# Interface swaps in a nanobody designed against a mycobacterial WXG100 protein

The target, a WXG100 family type VII secretion substrate from Mycobacteriaceae: MTVLHARFSEMIAAAERLIQGSEAVKSRYGSTKTDVEQLLQGSWKGIAPEVHTELWEDWDEGFELVQTAMTEMAMKIIAAAKDFRRASSEL

The starting nanobody (VHH): EVQLQASGGGLVQPGGSLRLSCAASGIILSDALTSWYRQAPGKQREVVATIFINGKTIYQDSVEGRFTISRDMAKNTVYLQMNSLKPEDTAVYFCNADLTDKNGRSYWGQGTQVTVSS

The site was mostly helical. It included hydrophobic target residues (Phe8, Ile12, Ile19, Met75, Ile78), acidic ones (Glu16, Glu23) and basic ones (Lys82, Arg85, Arg86). Numbering runs sequentially along each chain, not by an antibody scheme, and residues below are the nanobody's unless assigned to the target.

All structures and effects on binding were computed estimates, not measurements. A script made each candidate by applying swaps to the working design, the best one so far.

## CDR3 and the flanks of CDR2

The first candidate carried Lys102Glu in CDR3, where lysine had only grazed target His5. The swap was predicted to be favorable and was kept. Glu102 initially showed no stable contact, leaving the gain unexplained, although later models placed it against target Arg7 and Phe8, hydrogen-bonded to the backbone of target Phe8 and Ser9.

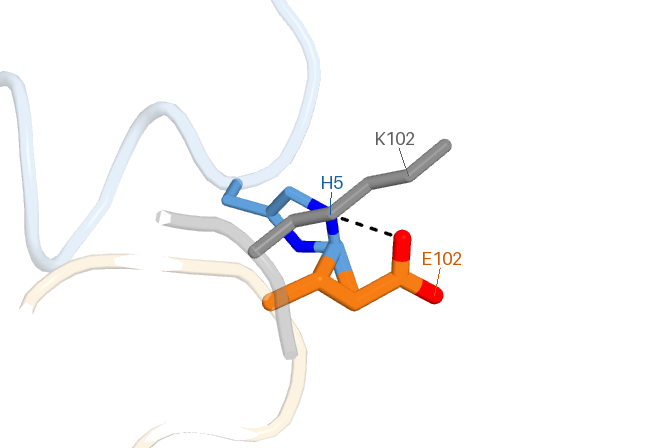
Lys102Glu near target His5, with the old side chain gray, the new one orange and the target blue. Throughout, dashed lines are the polar contacts of just the one model drawn; some don't hold up in repeat predictions, and the text doesn't count them.

Lys56Arg and Ser106Glu came together. Lys56 in CDR2 had contacted target Ile19 and salt-bridged target Glu23, while Ser106 in CDR3 had scarcely reached target Arg85. Predicted affinity rose, and both swaps were retained. Arg56 added contact with target Gln20, and Glu106 formed salt bridges with target Lys82 and Arg86. Charge pairing plausibly helped, but neither swap was isolated.

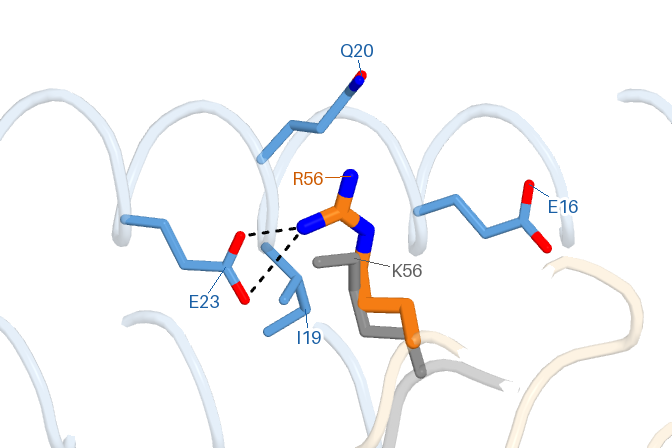
Lys56Arg with target Glu16, Ile19, Gln20 and Glu23.

The next candidate combined Asn54His in CDR2 with Asn96Tyr in CDR3. Asn54 had lacked a stable partner, and Asn96 had hydrogen-bonded to target Lys82. There was reason to expect weaker binding, and the pair was dropped. His54 hydrogen-bonded to target Glu16 and Tyr96 to target Lys82, but Asp98 lost its salt bridge to that lysine, perhaps through crowding by the ring.

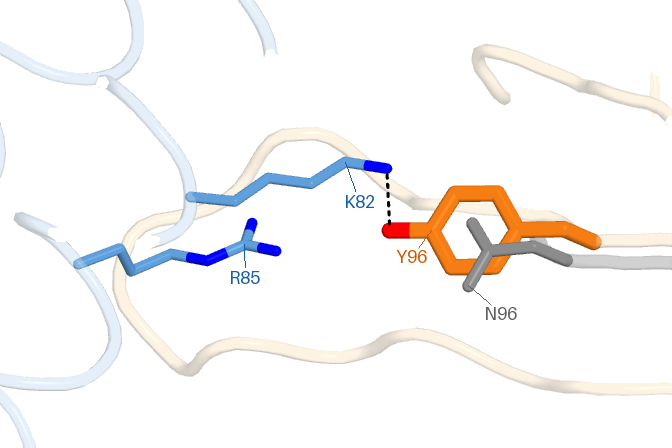
Asn96Tyr with target Lys82 and Arg85.

Gly104Ala replaced a CDR3 glycine that had brushed target Arg85. Compared with the working design, it was predicted to preserve affinity and was not adopted. A new backbone hydrogen bond to target Arg85 may have been offset by reduced packing at Arg56 and Glu106.

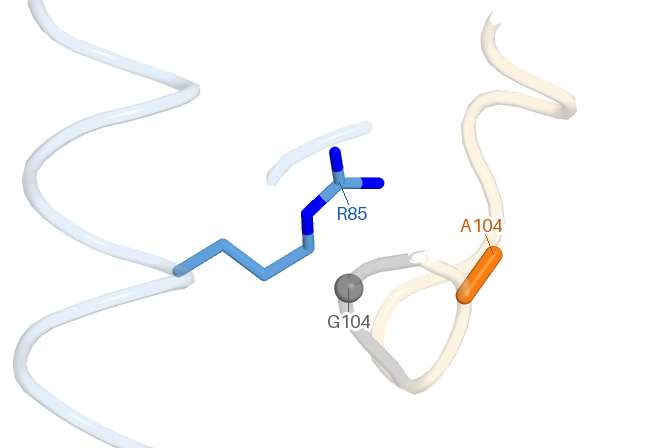
Gly104Ala beside target Arg85.

Asp98Glu lengthened a CDR3 side chain that had salt-bridged target Lys82 and Arg85. The variant's computed affinity was similar, so Asp98 stayed. Glu98 maintained those bridges and met target Phe8, while new backbone bonds from the loop to target Arg85 apparently balanced contacts lost by Glu102.

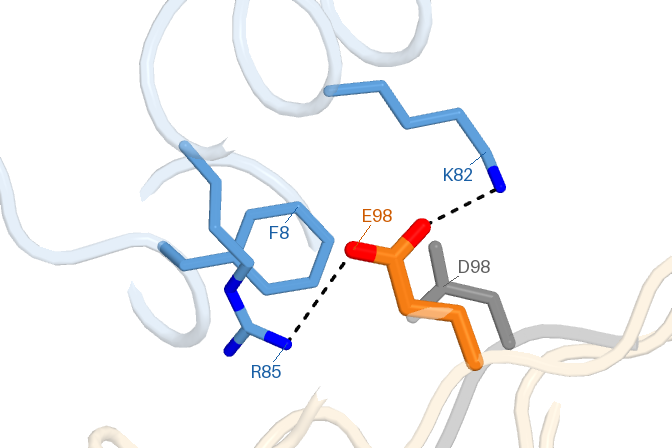
Asp98Glu with target Phe8, Lys82 and Arg85.

Gly104Tyr revisited the glycine at the edge of target Arg85. The prediction was unfavorable, and the swap was discarded. Tyr104 lay against that arginine, but Asp101 lost its backbone bond to it and Glu102 lost contacts, suggesting that a ring disturbed the loop more than a methyl group had.

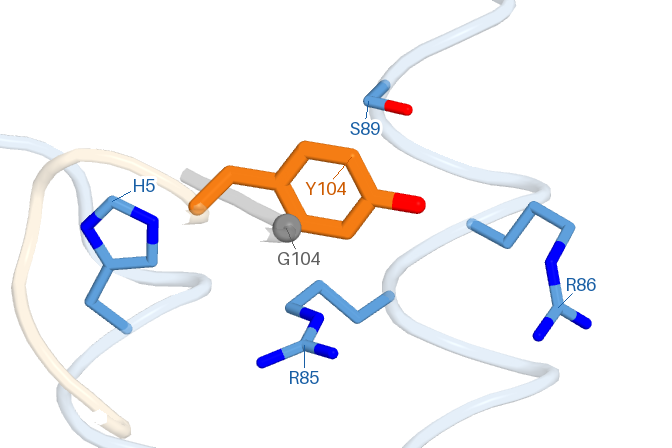
Gly104Tyr with target His5, Arg85, Arg86 and Ser89.

Tyr59Phe removed a hydroxyl from a CDR2 residue in marginal contact with target Thr71 and Met75. Predicted affinity was flat, and Tyr59 remained. Phe59 was equally peripheral, so the hydroxyl probably contributed little.

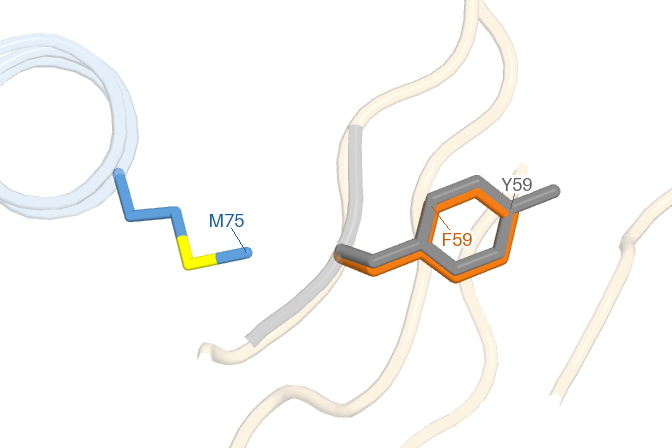
Tyr59Phe near target Met75.

Thr100Met and Glu106Ala were combined in CDR3. Thr100 had rested on target Phe8, and Glu106 had paired with target Lys82 and Arg86. Binding was expected to weaken, and neither swap was kept. Met100 extended to target Ser9 and Ile12, but Ala106 could form no salt bridges, a loss that likely outweighed the added packing.

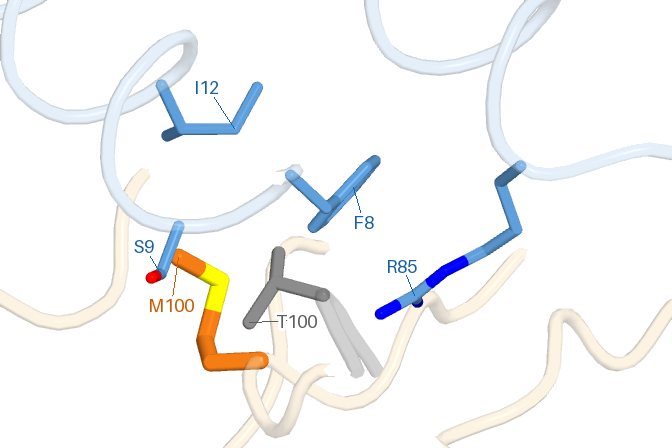
Thr100Met with target Phe8, Ser9, Ile12 and Arg85.

Tyr59Leu accompanied Glu102Trp. Tyr59 had skirted target Thr71 and Met75, while Glu102 had bonded to the backbone of target Phe8 and Ser9. The pair was predicted to reduce affinity and was set aside. Leu59 stayed peripheral, and Trp102 spread across a patch including target Leu4, Phe8 and Phe84. Its broad packing may not have replaced the carboxylate's hydrogen bonds, though Leu59 could also have contributed.

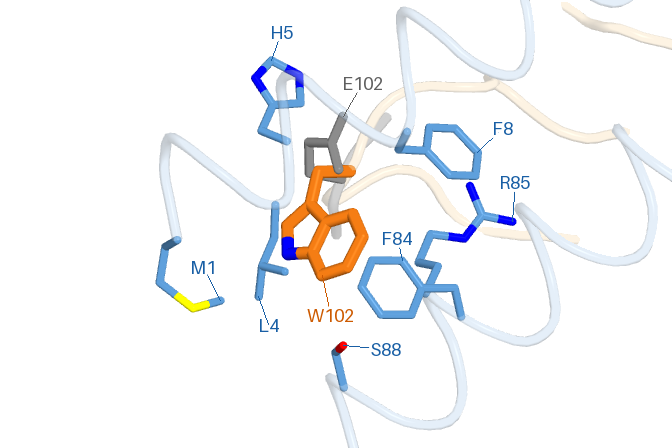
Glu102Trp with target Leu4, His5, Phe8, Phe84, Arg85 and Ser88.

## CDR1 and the target's basic patch

Ser35Glu altered a CDR1 residue that had no persistent target contact in the working design. The variant's modelled affinity was higher, and the swap was carried forward. Glu35 formed a salt bridge with target Lys82 as Asp98 gave up its own. The longer, acidic side chain probably offered the lysine a better-placed partner.

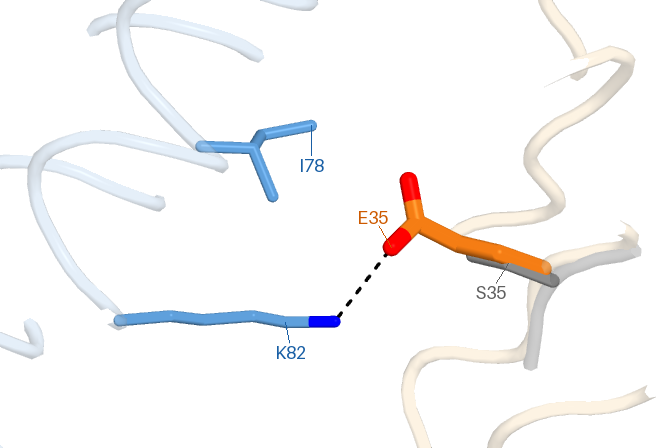
Ser35Glu with target Ile78 and Lys82.

Glu35Tyr and Glu106Asn replaced acids that had both salt-bridged target Lys82, with Glu106 also reaching target Arg86. The prediction was strongly unfavorable, and both glutamates stayed. No reliable binding arrangement emerged, so new contacts could not be read. Lost charge pairing was a plausible cause, as was bulk at position 35.

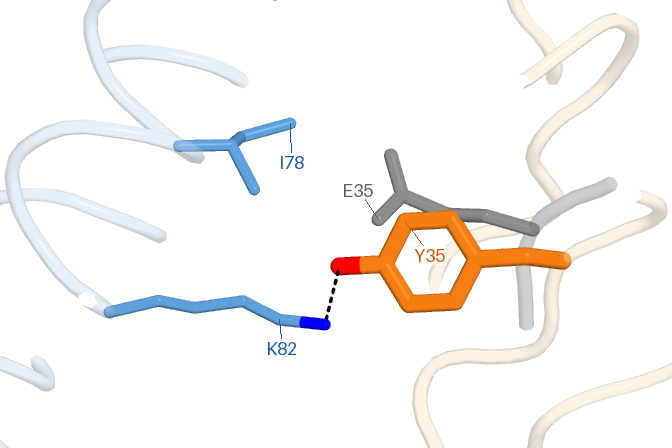
Glu35Tyr with target Ile78 and Lys82.

## CDR2 and CDR3 along the target helices

Asn54Ser shortened a CDR2 residue that had only just reached target Glu16. Predicted affinity went up, and the swap entered the working design. Ser54 hydrogen-bonded to that glutamate, while Ile58 gained contact with target Thr71 and Asp98 with target Phe8. The small hydroxyl side chain may have allowed a closer fit.

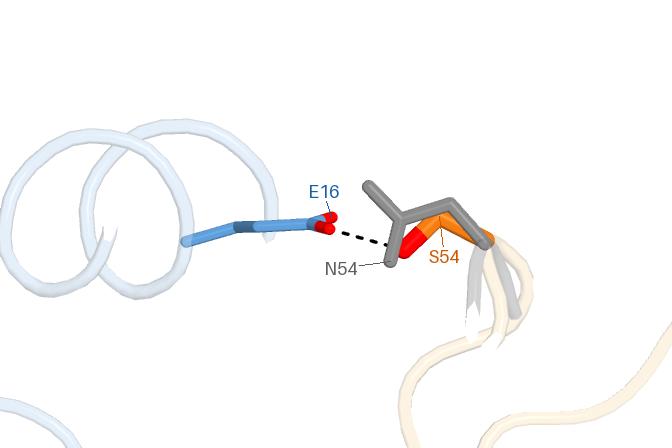
Asn54Ser beside target Glu16.

Thr100Glu introduced a charge where threonine had rested on target Phe8. There was reason to expect neither stronger nor weaker binding, and Thr100 stayed. Glu100 also touched target Ile12, but that nonpolar surface presumably offered its carboxylate little.

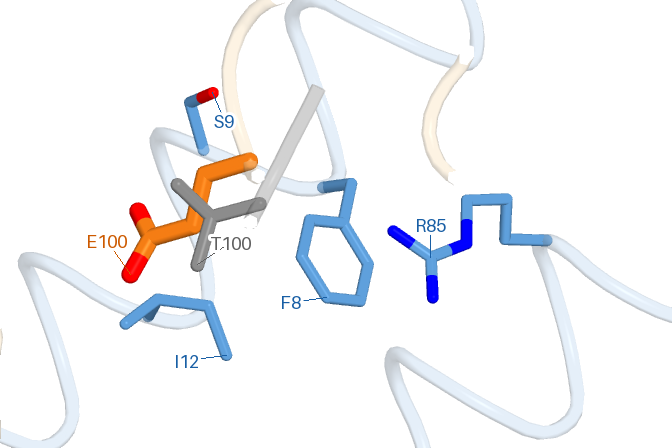
Thr100Glu with target Phe8, Ser9, Ile12 and Arg85.

Asp101Ser changed a CDR3 residue that had made a backbone hydrogen bond to target Arg85. It was predicted to preserve affinity and was not retained. The bond persisted, probably because it did not depend on the side chain.

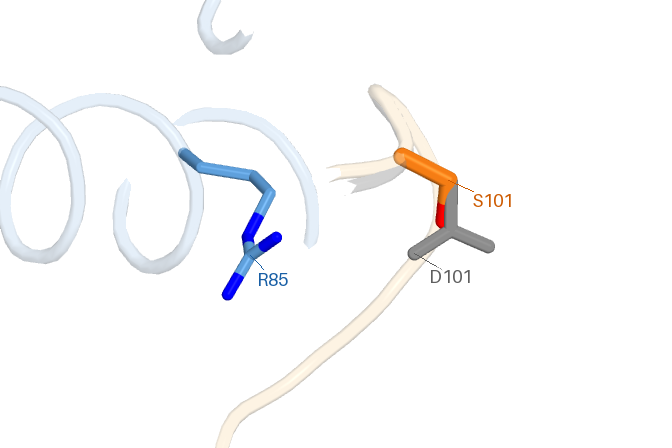
Asp101Ser beside target Arg85.

Thr100Val and Glu106Asp altered the residues contacting target Phe8 and bridging target Lys82 and Arg86, respectively. Computed affinity was similar, leaving the working design unchanged. Val100 added target Ser9 and Ile12, while the shorter Asp106 bridged only target Lys82. The effects may have been small or may have cancelled.

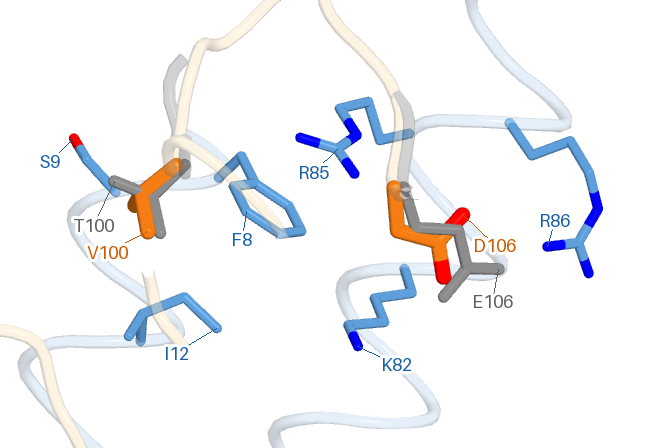
Thr100Val and Glu106Asp with target Phe8, Ser9, Ile12, Lys82, Arg85 and Arg86.

Phe52Arg replaced a CDR2 ring that had lain against target Ile12, Ala15, Glu16 and Ile78. The swap was predicted to be highly unfavorable and was rejected. The complex could not be modelled with confidence, but a flexible, charged side chain probably suited this largely hydrophobic patch poorly.

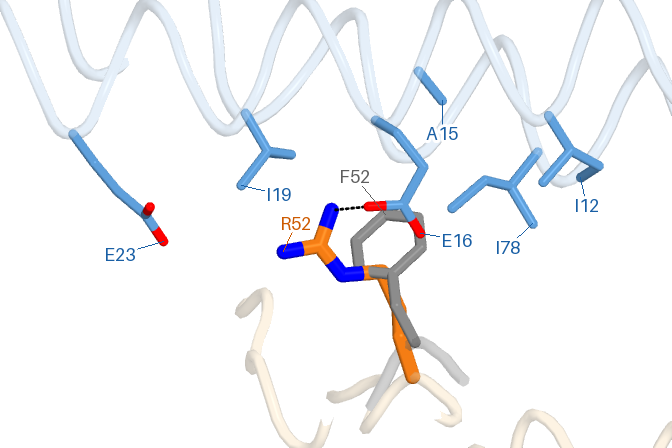
Phe52Arg with target Ile12, Ala15, Glu16, Ile19, Glu23 and Ile78.

Ile58Ala was paired with Asp98Tyr. Ile58 in CDR2 had covered target Ile19, Thr71 and Met75, while Asp98 had touched target Phe8 and Lys82 and salt-bridged target Arg85. Predicted affinity fell, and neither was kept. Ala58 reached only target Ile19, Tyr98 traded the salt bridge for packing, and Glu102 lost contacts. Either swap could have been responsible.

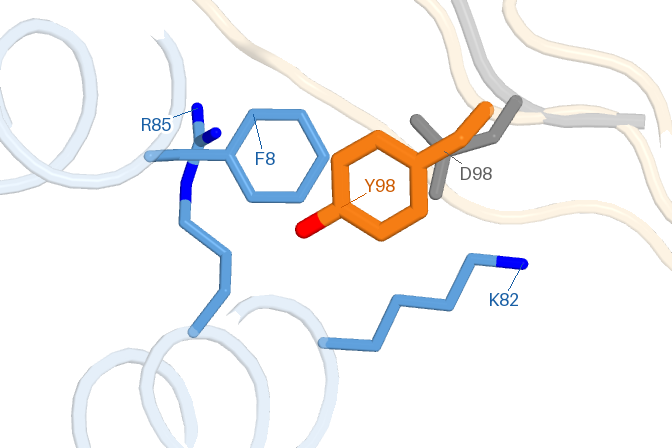
Asp98Tyr with target Phe8, Lys82 and Arg85.

## The whole interface

The best design carried Ser35Glu, Asn54Ser, Lys56Arg, Lys102Glu and Ser106Glu. It was predicted to bind far better than the starting nanobody, with a confidently modelled interface.

Its sequence: EVQLQASGGGLVQPGGSLRLSCAASGIILSDALTEWYRQAPGKQREVVATIFISGRTIYQDSVEGRFTISRDMAKNTVYLQMNSLKPEDTAVYFCNADLTDENGREYWGQGTQVTVSS

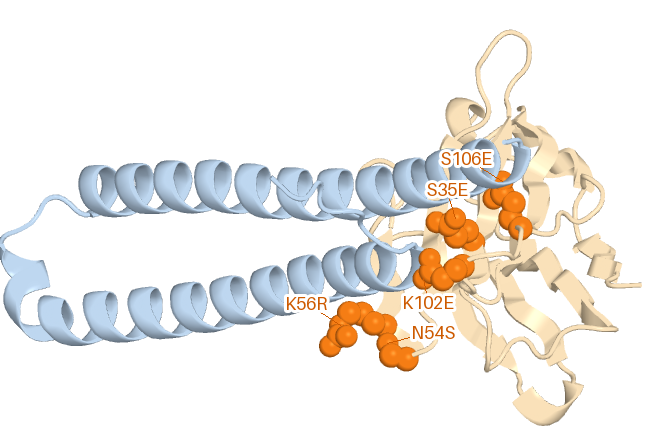
The final complex, with the target pale blue, the nanobody pale orange and side chains differing from the start as orange spheres.

The predictions favored acidic side chains at nanobody positions 35, 98 and 106, facing target Lys82, Arg85 and Arg86, and glutamate at 102 beside the backbone of target Phe8 and Ser9. In CDR2 they favored hydrophobic Phe52 and Ile58 over the nonpolar surface, a small hydrogen-bond donor at 54 for target Glu16, and a basic residue at 56 for target Glu23. Support for positions 56, 58 and 106 came only from paired swaps.

Phenylalanine at 59, glutamate at 100, serine at 101 and alanine at 104 were tolerated without predicted gain. The predictions argued against arginine at 52, tyrosine at 104 and candidates that removed the acids facing the basic patch. Added packing gave no predicted benefit when it came at the cost of salt bridges or hydrogen bonds.